Researcher: The target is a restriction endonuclease from Bacillota, and the sequence may cover only one domain of it. We start from a 65-residue minibinder.
Target: MAAMRSRHETGKTETEIEEEFEQKKQDLQANLQDQLSNTVKTFIETSTQDVVETVEKKIKEREKTGIEDSVRDHLRGFSRTIPSFLMAYGNDTVTLATFDAVIPNPEFLEVTSITLDQFRFLRDGGKYKDAETGEEKEFAGNLFDPVVFDDSVKEFLRLKKKLADYFDEKSIEDIFDYIPPQKTNQIFTPKTMVKKMVDMLETENPGCFDDPDKTFIDLYMKSGLYITEIVKRLYQSERMKEQFPDPKERLRHIFEKQVYGLAPTEIIYHIALSYILGFNEGMEDIKHNFRQLDALPYTKEGTLQEKLDELFG
Starting binder: MEIYYFVFDGSFSDFFRFLADLLDDDDDGDDGDNLSVIIVFSGDSFTAFVFTSSGNVYLFRFRRD

Co-folded model of the target and the binder:
């Protein structure tokens, strides 16, 4: 390579040149990884903005909207729901063409902020009647770029799989760093803050992660990050390793006996469950204590304890 | 980060009543924080952490009835 030969002129040895080349290669690989991560975040945000701008332009070009006002009002929220959707329900079959078929119909509006019919109209187009003239008109659709959408979905799902193993001690990031905040129930606590919180939990309960009889519950689970940090500390305990030497049996005890969680909505439940149990395919036979229940009304009524006894009792 | 530390001697029912009062003060959607409530059970005692998305931390200790 020309760059390696030019460094020979600076008095460097062959070994020094090779070491510098290897370091630059490692730096490039790390930088490419960062660029891909930023590209996914930027793509999701940019594609959403482009969709909104395209819809507004096309509406103005047609002067009168035969499109329902609810489609336009909710479009700005749609883009921010895509990463949550993919975290909860994403799989290899998700494309723009199949997007409306992946989620159970009753939950589509909750997840995407638009109705199924509104999504299909934006994607496929359709016929509508001009409110003033009664003439049948046609909306061409195509408000989403299928190549850009499908590529973004593939990259998010690849990243989700790459970041699935939360036992990896060298990584400080998680998939939730790539999910934009939502107005409600999707503000995710950063992993670094979760670690500080769990540190304080241990300070107030010395030895709690070394005790196979200690139990933990997250009553308002969002991402499951508190649960995964607790699981990780229990799993890595030397005393837990002594009592359960087989890693799968140790995890079985932790999930079946020690950790509990309540998620307030179906989408949050599926997000948390997908993360908590998504680190390894070999865990499909493990029972767990994660349930969908909005604990807030029961907390306000003073009846949550009765409900917990009913659920886990 | 400032830690607000409270010790409460009561039951599960007393804790949940207290938590309900705390949640009523955070009903504002724009200024409201998402709460996380982590409870550790140790025999006759409970340690509850109420963590807000804004970084506030509340620690509660309870004793079983």
């Amino acid at each position: 390579m020309a760059a390696m030969r030019s460094r020979h002129e600076t008095g460097k040895t062959e070994t020094e040149i090779e070491e510098e080349f290897e370091q630059k290669k490692q730096d490039l690989q790390a930088n490419l990884q960062d660029q891909l991560s930023n590209t996914v975040k930027t793509f999701i945000e940019t594609s959403t903005q482009d969709v909104v701008e395209t819809v507004e332009k096309k509406i103005k070009e047609r002067e009168k909207t035969g499109i329902e006002d609810s489609v336009r009002d909710h479009l700005r929220g749609f883009s921010r729901t895509i990463p949550s959707f993919l975290m909860a329900y994403g799989n290899d079959t998700v494309t723009l063409a199949t997007f409306d078929a992946v989620i159970p119909n009753p939950e589509f509006l909750e997840v995407t902020s638009i109705t199924l019919d509104q999504f299909r109209f934006l994607r496929d187009g359709g016929k509508y009647k001009d409110a003033e003239t009664g003439e049948e008109k046609e909306f061409a659709g195509n408000l989403f770029d299928p190549v850009v959408f499908d590529d973004s979905v593939k990259e998010f799902l690849r990243l989700k799989k790459k970041l699935a193993d939360y036992f990896d001690e060298k990584s400080i990031e998680d998939i939730f760093d790539y999910i934009p905040p939502q107005k409600t129930n999707q503000i995710f606590t950063p992993k670094t803050m979760v670690k500080k919180m769990v540190d304080m939990l241990e300070t107030e309960n010395p030895g709690c992660f070394d005790d196979p009889d200690k139990t933990f519950i997250d009553l308002y689970m969002k991402s499951g990050l508190y649960i995964t940090e607790i699981v990780k500390r229990l799993y890595q305990s030397e005393r837990m390793k002594e009592q359960f030497p087989d890693p799968k049996e140790r995890l079985r005890h932790i999930f079946e006996k020690q950790v509990y969680g309540l998620a307030p909505t179906e989408i949050i439940y599926h997000i948390a469950l997908s993360y908590i149990l998504g680190f390894n395919e070999g865990m499909e036979d493990i029972k767990h204590n994660f349930r969908q229940l909005d604990a807030l009304p029961y907390t306000k009524e003073g009846t949550l304890q009765e409900k917990l006894d009913e659920l886990f009792g | 980060m400032e830690i607000y530390y409270f010790v409460f001697d009561g039951s599960f029912s007393d804790f949940f009543r207290f938590l309900a009062d705390l949640l009523d003060d955070d009903d504002d959607g724009d200024d409201g924080d998402n709460l996380s409530v982590i409870i550790v059970f140790s025999g006759d005692s409970f340690t509850a952490f109420v963590f807000t998305s804004s970084g506030n931390v509340y620690l509660f200790r309870f004793r079983r009835d």
What does the site look like?

Modeller: Mostly greasy, with charges at its edges. One target helix offers Met193, Met197, Met200 and Leu201, then the acidic Glu204. Another presents Leu296, Thr299, Lys300, Leu304, Gln305 and Leu308. Between them run a strand, Thr215 to Asp218, and a loop with Leu219 and Tyr220. The binder's second strand pairs with that strand and loop through backbone hydrogen bonds, its first helix lies on the Leu296–Leu308 helix, and its third and fourth strands cover the methionines. Structures and outcomes alike are computed; no experiment stands behind them.

Researcher: Take F16L first. Phe16, on the binder's first helix, packs against target Leu304, Gln305 and Leu308. Does the variant outperform the parent at predicted binding?

Modeller: Yes, it is predicted to outperform, so Leu16 carries forward. Leu16 keeps Leu304 and Gln305 but gives up Leu308, which binder Phe12 now reaches. The modelled salt bridge from binder Asp24 to Lys300 also disappears. The contact list doesn't explain the gain; perhaps a smaller greasy side chain simply fits better here.

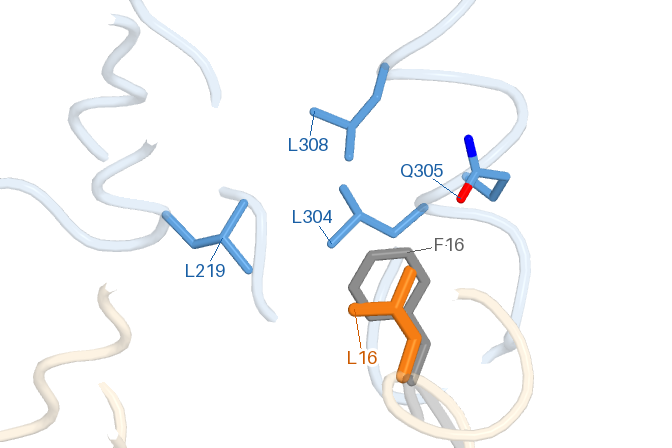
F16L close-up, with the old side chain in gray, the new one in orange and target residues Leu219, Leu304, Gln305 and Leu308 in blue. Only one of the repeated predictions is pictured each time, with dashes for its possible hydrogen bonds; the discussion ignores those that don't recur across predictions.

Researcher: Next, D28S, V37T and L59M together. Asp28 sits in a loop without steady contact. Val37, on the second strand, bonds to Leu219 through its backbone and packs on Leu219 and Tyr220. Leu59, on the fourth strand, packs on Glu204. Is the variant predicted to strengthen or weaken binding?

Modeller: Predicted to weaken it, by a large margin, so the parent stays. Yet Thr37 keeps all of Val37's contacts, and Met59 adds Met200. The contacts don't account for the drop. Threonine's hydroxyl may suit this greasy patch less well than valine, but the three substitutions can't be separated.

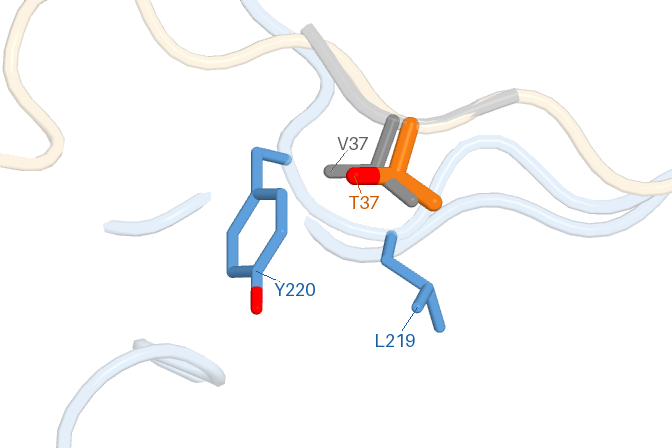
V37T close-up, with target residues Leu219 and Tyr220.

Researcher: Now F41T alone. Phe41, also on the second strand, pairs with Thr215 through the backbone. Is predicted binding gained or reduced?

Modeller: Reduced, so Phe41 stays. Thr41 keeps the backbone pairing and adds a side-chain hydrogen bond to Thr215. The whole modelled pose shifts, though, which blurs any contact-by-contact comparison. A likely reason is the loss of a large hydrophobic side chain, which one extra polar bond doesn't repay.

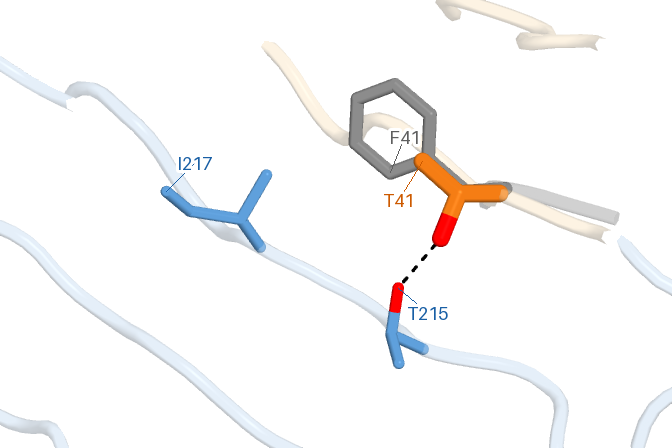
F41T close-up, with target residues Thr215 and Ile217.

Researcher: Back to the first helix, with A20S and L23Q. Ala20 packs on Thr299 and Lys300; Leu23 lightly touches Tyr220, Leu296 and Lys300. Could I trouble you to assess whether this pair makes a better or a worse binder?

Modeller: A worse binder, by prediction; the parent is unchanged. Ser20 keeps only a faint touch on Lys300, while Gln23 packs on Leu296. Placing polar groups against a partly greasy surface is a plausible cost, though the pair doesn't show which substitution matters more.

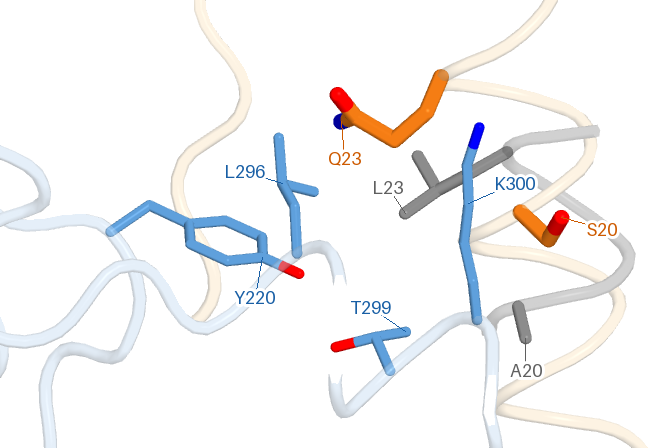
A20S and L23Q close-up, with target residues Tyr220, Leu296, Thr299 and Lys300.

Researcher: Imagine a version that differs from the parent only by I3L, L19A and F51Y. Ile3, on the first strand, packs on Met200; Leu19, on the first helix, packs on Thr299; Phe51, on the third strand, lightly touches Tyr226. How would its predicted affinity compare?

Modeller: Much lower than the parent's, so none of the three is kept. Leu3 still packs on Met200, and Tyr51 packs on Met193 and Met197. Ala19 loses steady contact altogether, probably because its side chain is so short. That is a candidate cause, not an isolated one.

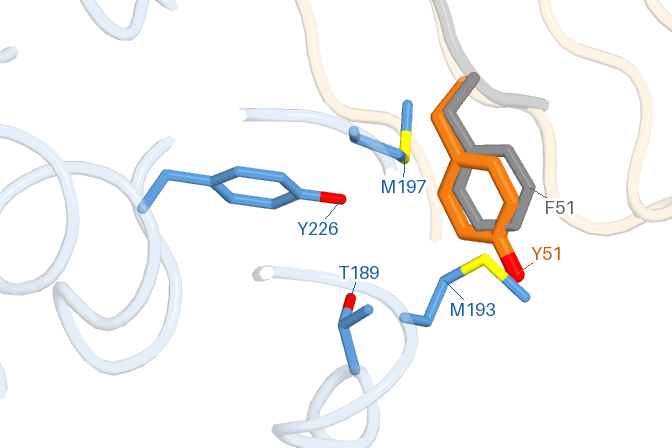
F51Y close-up, with target residues Thr189, Met193, Met197 and Tyr226.

Researcher: Good or bad for predicted binding: E2K, F8G and F49V? Glu2, on the first strand, and Phe8, in a loop, have no steady contact. Phe49, on the third strand, packs on Met197, Met200 and Leu201.

Modeller: Good, and all three join the parent. Lys2 and Gly8 remain without steady contact, while Val49 holds the same three target residues as Phe49. Elsewhere, binder Ser36 gains a hydrogen bond to Tyr226. A slimmer hydrophobic residue may sit more easily among the methionines, but the credit can't be assigned to one substitution.

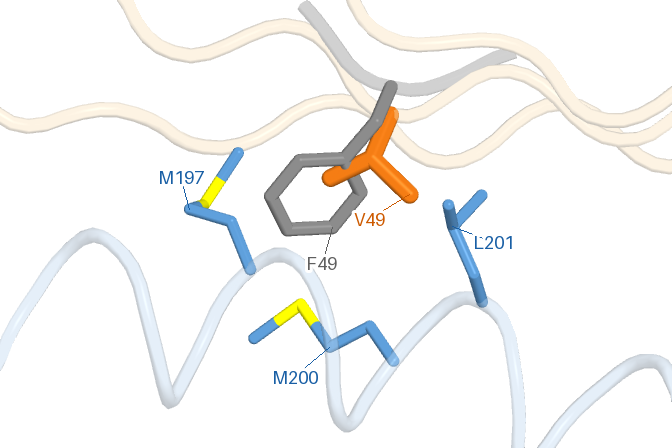
F49V close-up, with target residues Met197, Met200 and Leu201.

Researcher: Then L23I with V37S. Leu23 now packs on Leu296, Thr299 and Lys300; Val37 still holds Leu219 and Tyr220. Does this variant outperform the parent in the predictions?

Modeller: No, it is predicted to underperform, and the parent stands. Both new residues keep the old contacts, so the contacts don't explain the result. Serine is smaller and more polar than valine, a reasonable suspect beside Leu219, but L23I came along with it.

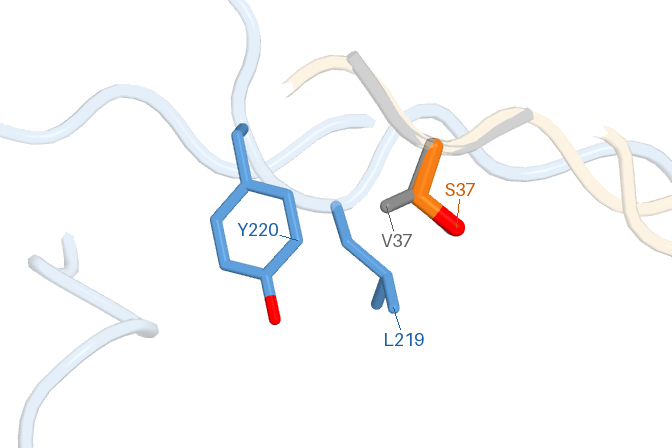
V37S close-up, with target residues Leu219 and Tyr220.

Researcher: What about F12Q, N34H and F51L? Phe12, on the first helix, packs on Gln305 and Leu308; Asn34, in a loop, on Ile187; Phe51 on Thr189, Met193 and Met197. Is predicted binding strengthened or weakened?

Modeller: Neither; it stays about the same, and the parent is kept. Gln12 loses Leu308 but hydrogen-bonds to Gln305, a sensible polar match. His34 only grazes Asn185, and Leu51 retains just Met197. Gains and losses may cancel, but the combination can't show that.

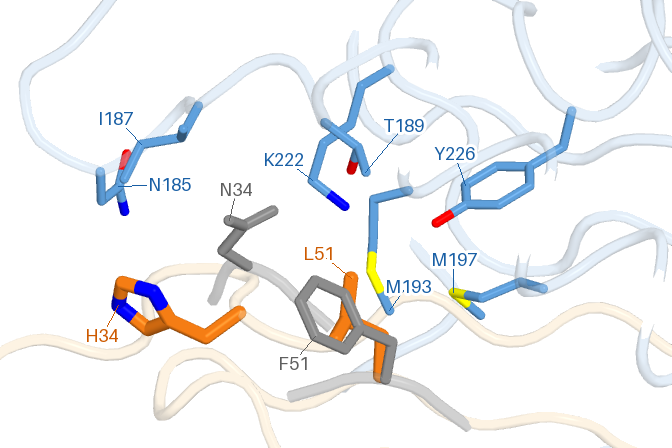
N34H and F51L close-up, with target residues Asn185, Ile187, Thr189, Met193, Met197, Lys222 and Tyr226.

Researcher: F51L again, this time with Y5R. Tyr5, on the first strand, scarcely meets Glu204; Phe51 has the contacts just described. Is predicted binding gained or reduced?

Modeller: Gained, and both substitutions carry forward. Arg5 forms a modelled salt bridge with Glu204, while Leu51 again keeps only Met197. Opposite charges meeting is the likeliest reason, though Y5R isn't tested by itself.

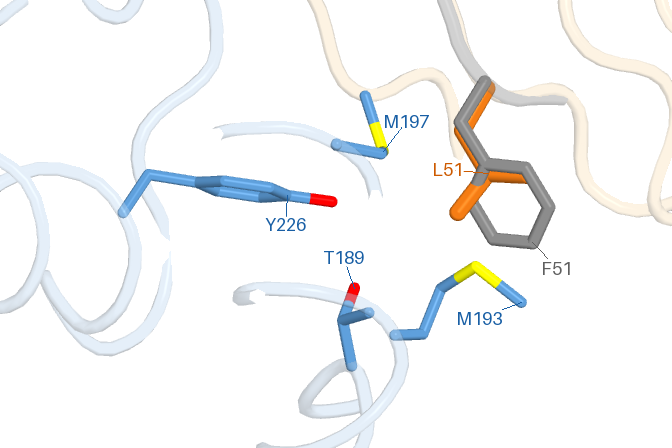
F51L close-up, with target residues Thr189, Met193, Met197 and Tyr226.

Researcher: Could you judge whether Y4F, L23I and L35V make a better or a worse binder? Tyr4, on the first strand, has no steady contact. Leu23 packs on Leu296, Thr299 and Lys300. Leu35, in a loop, packs on Tyr220 and bonds to Lys222 through its backbone.

Modeller: Neither; it is predicted to stay comparable, so the parent is retained. Phe4 is still without steady contact, Ile23 keeps only Leu296, and Val35 preserves both of Leu35's interactions. These swaps stay hydrophobic and similar in size, which may be why little changes.

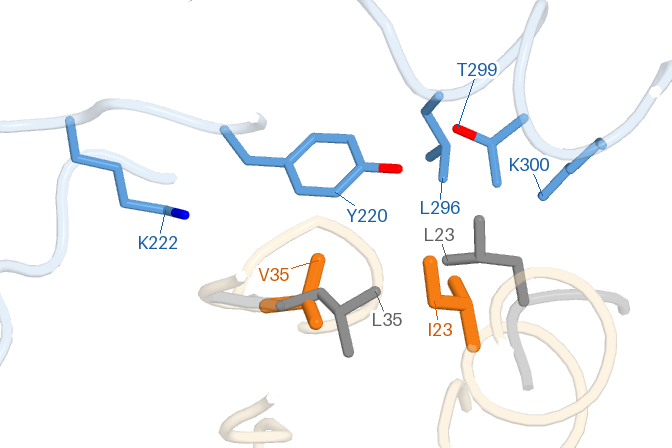
L23I and L35V close-up, with target residues Tyr220, Leu296, Thr299, Lys300 and Lys222.

Researcher: Suppose the only difference is V37W, at the position that packs on Leu219 and Tyr220. How would predicted affinity compare?

Modeller: Far lower, so Val37 remains. Trp37 keeps the backbone pairing and both old contacts, and adds Ala295, Leu296 and Thr299. More contacts, then, but a much poorer prediction. The probable problem is bulk: tryptophan is far larger than valine.

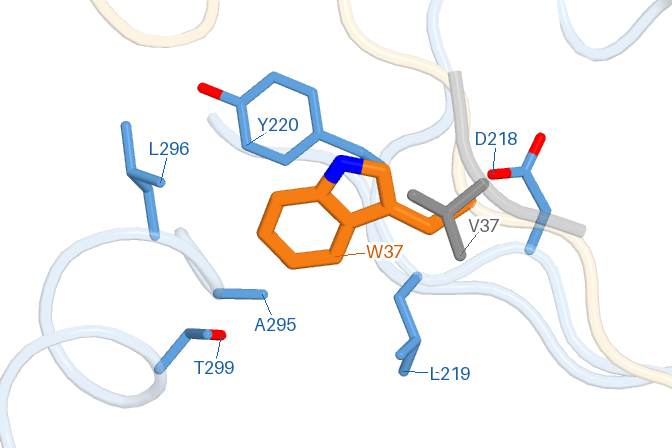
V37W close-up, with target residues Asp218, Leu219, Tyr220, Ala295, Leu296 and Thr299.

Researcher: Good or bad for predicted binding: L23V, L35F and L59Y? Leu23 and Leu35 have the contacts already given; Leu59 now packs on Met200 and Glu204.

Modeller: Bad, and the parent holds. Val23 loses Thr299, Phe35 loses the backbone bond to Lys222, and Tyr59 keeps both of its partners. The larger Phe35 may disturb the loop, but the three aren't separated.

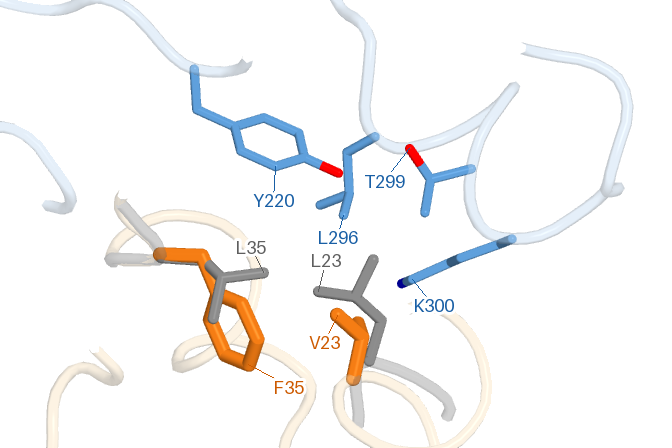
L23V and L35F close-up, with target residues Tyr220, Leu296, Thr299 and Lys300.

Researcher: And L35K, I38L and L51V? Ile38, on the second strand, packs on Met197, Val198, Leu201, Asp218 and Tyr226; Leu51 packs on Met197. Does this one outperform the parent by prediction?

Modeller: No, it is predicted to underperform, and nothing is adopted. Lys35 keeps the backbone bond but loses Tyr220, Leu38 retains only Asp218 and Tyr226, and Val51 still meets Met197. Lost hydrophobic contact is the likely cost, from Lys35, Leu38 or both.

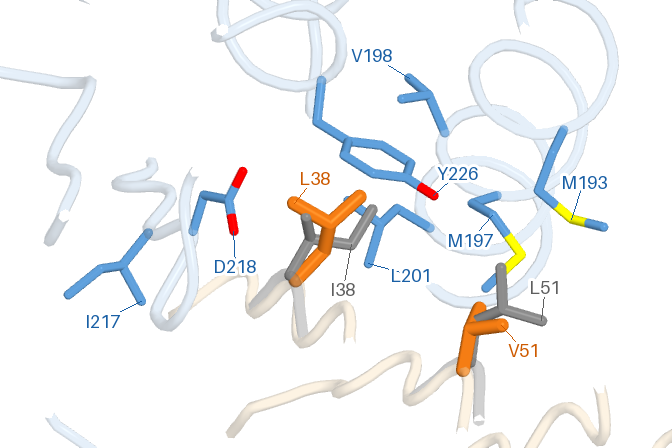
I38L and L51V close-up, with target residues Met193, Met197, Val198, Leu201, Ile217, Asp218 and Tyr226.

Researcher: Consider V40F alone. Val40, on the second strand, packs on Leu201, Lys214 and Phe216. Is it predicted to strengthen or weaken binding?

Modeller: Neither; predicted binding is about the same, and Val40 stays. Phe40 keeps those contacts and adds Asn205 and Cys208. The extra reach of the larger ring brings no clear predicted benefit.

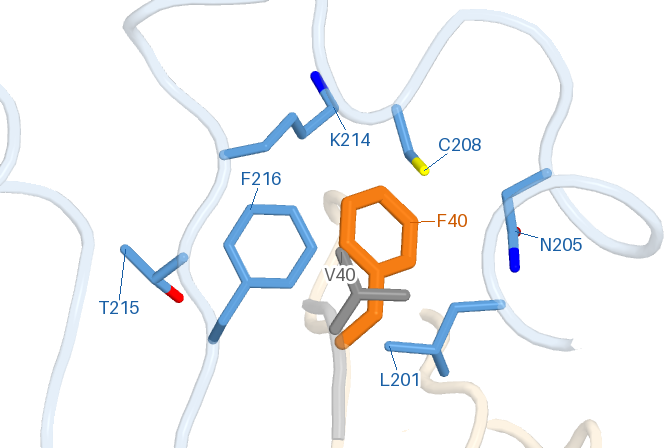
V40F close-up, with target residues Leu201, Asn205, Cys208, Lys214, Thr215 and Phe216.

Researcher: Which design stands at the end?

Modeller: The parent that gained Y5R and F51L is the overall best, predicted to be far better than the start. It carries E2K, Y5R, F8G, F16L, F49V and F51L.
Best design: MKIYRFVGDGSFSDFLRFLADLLDDDDDGDDGDNLSVIIVFSGDSFTAVVLTSSGNVYLFRFRRD

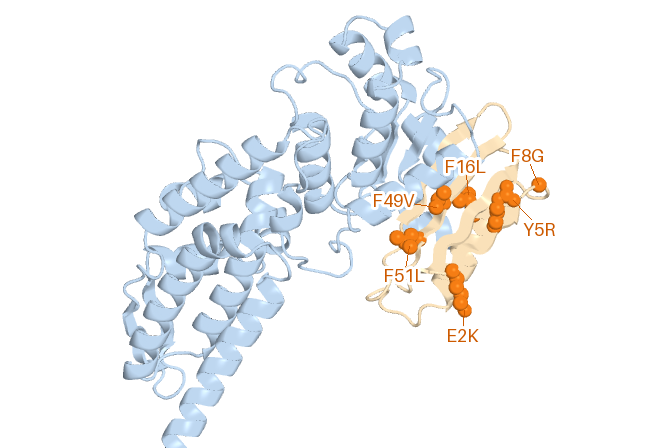
The whole complex, with the target in pale blue, the binder in pale orange and side chains that differ from the start as orange spheres.

Researcher: So what does this target want from a binder?

Modeller: The predictions favor a second strand that pairs with Ile217 and Leu219 and carries hydrophobic side chains. Position 37 wants valine: tryptophan alone fares far worse, and threonine and serine sit in losing combinations. Position 41 favors phenylalanine over threonine, while position 40 accepts valine or phenylalanine. Against the methionines, modest aliphatic residues at 49 and 51 appear in the best design, though neither is proven alone. On the helix, leucine at 16 is favored over phenylalanine. Position 23 seems to tolerate isoleucine, while glutamine and valine appear only in weaker combinations. Near Glu204, a positive charge such as Arg5 looks useful. Avoid polar swaps in the greasy center and oversized side chains at 37, and don't take a longer contact list as a promise of better binding.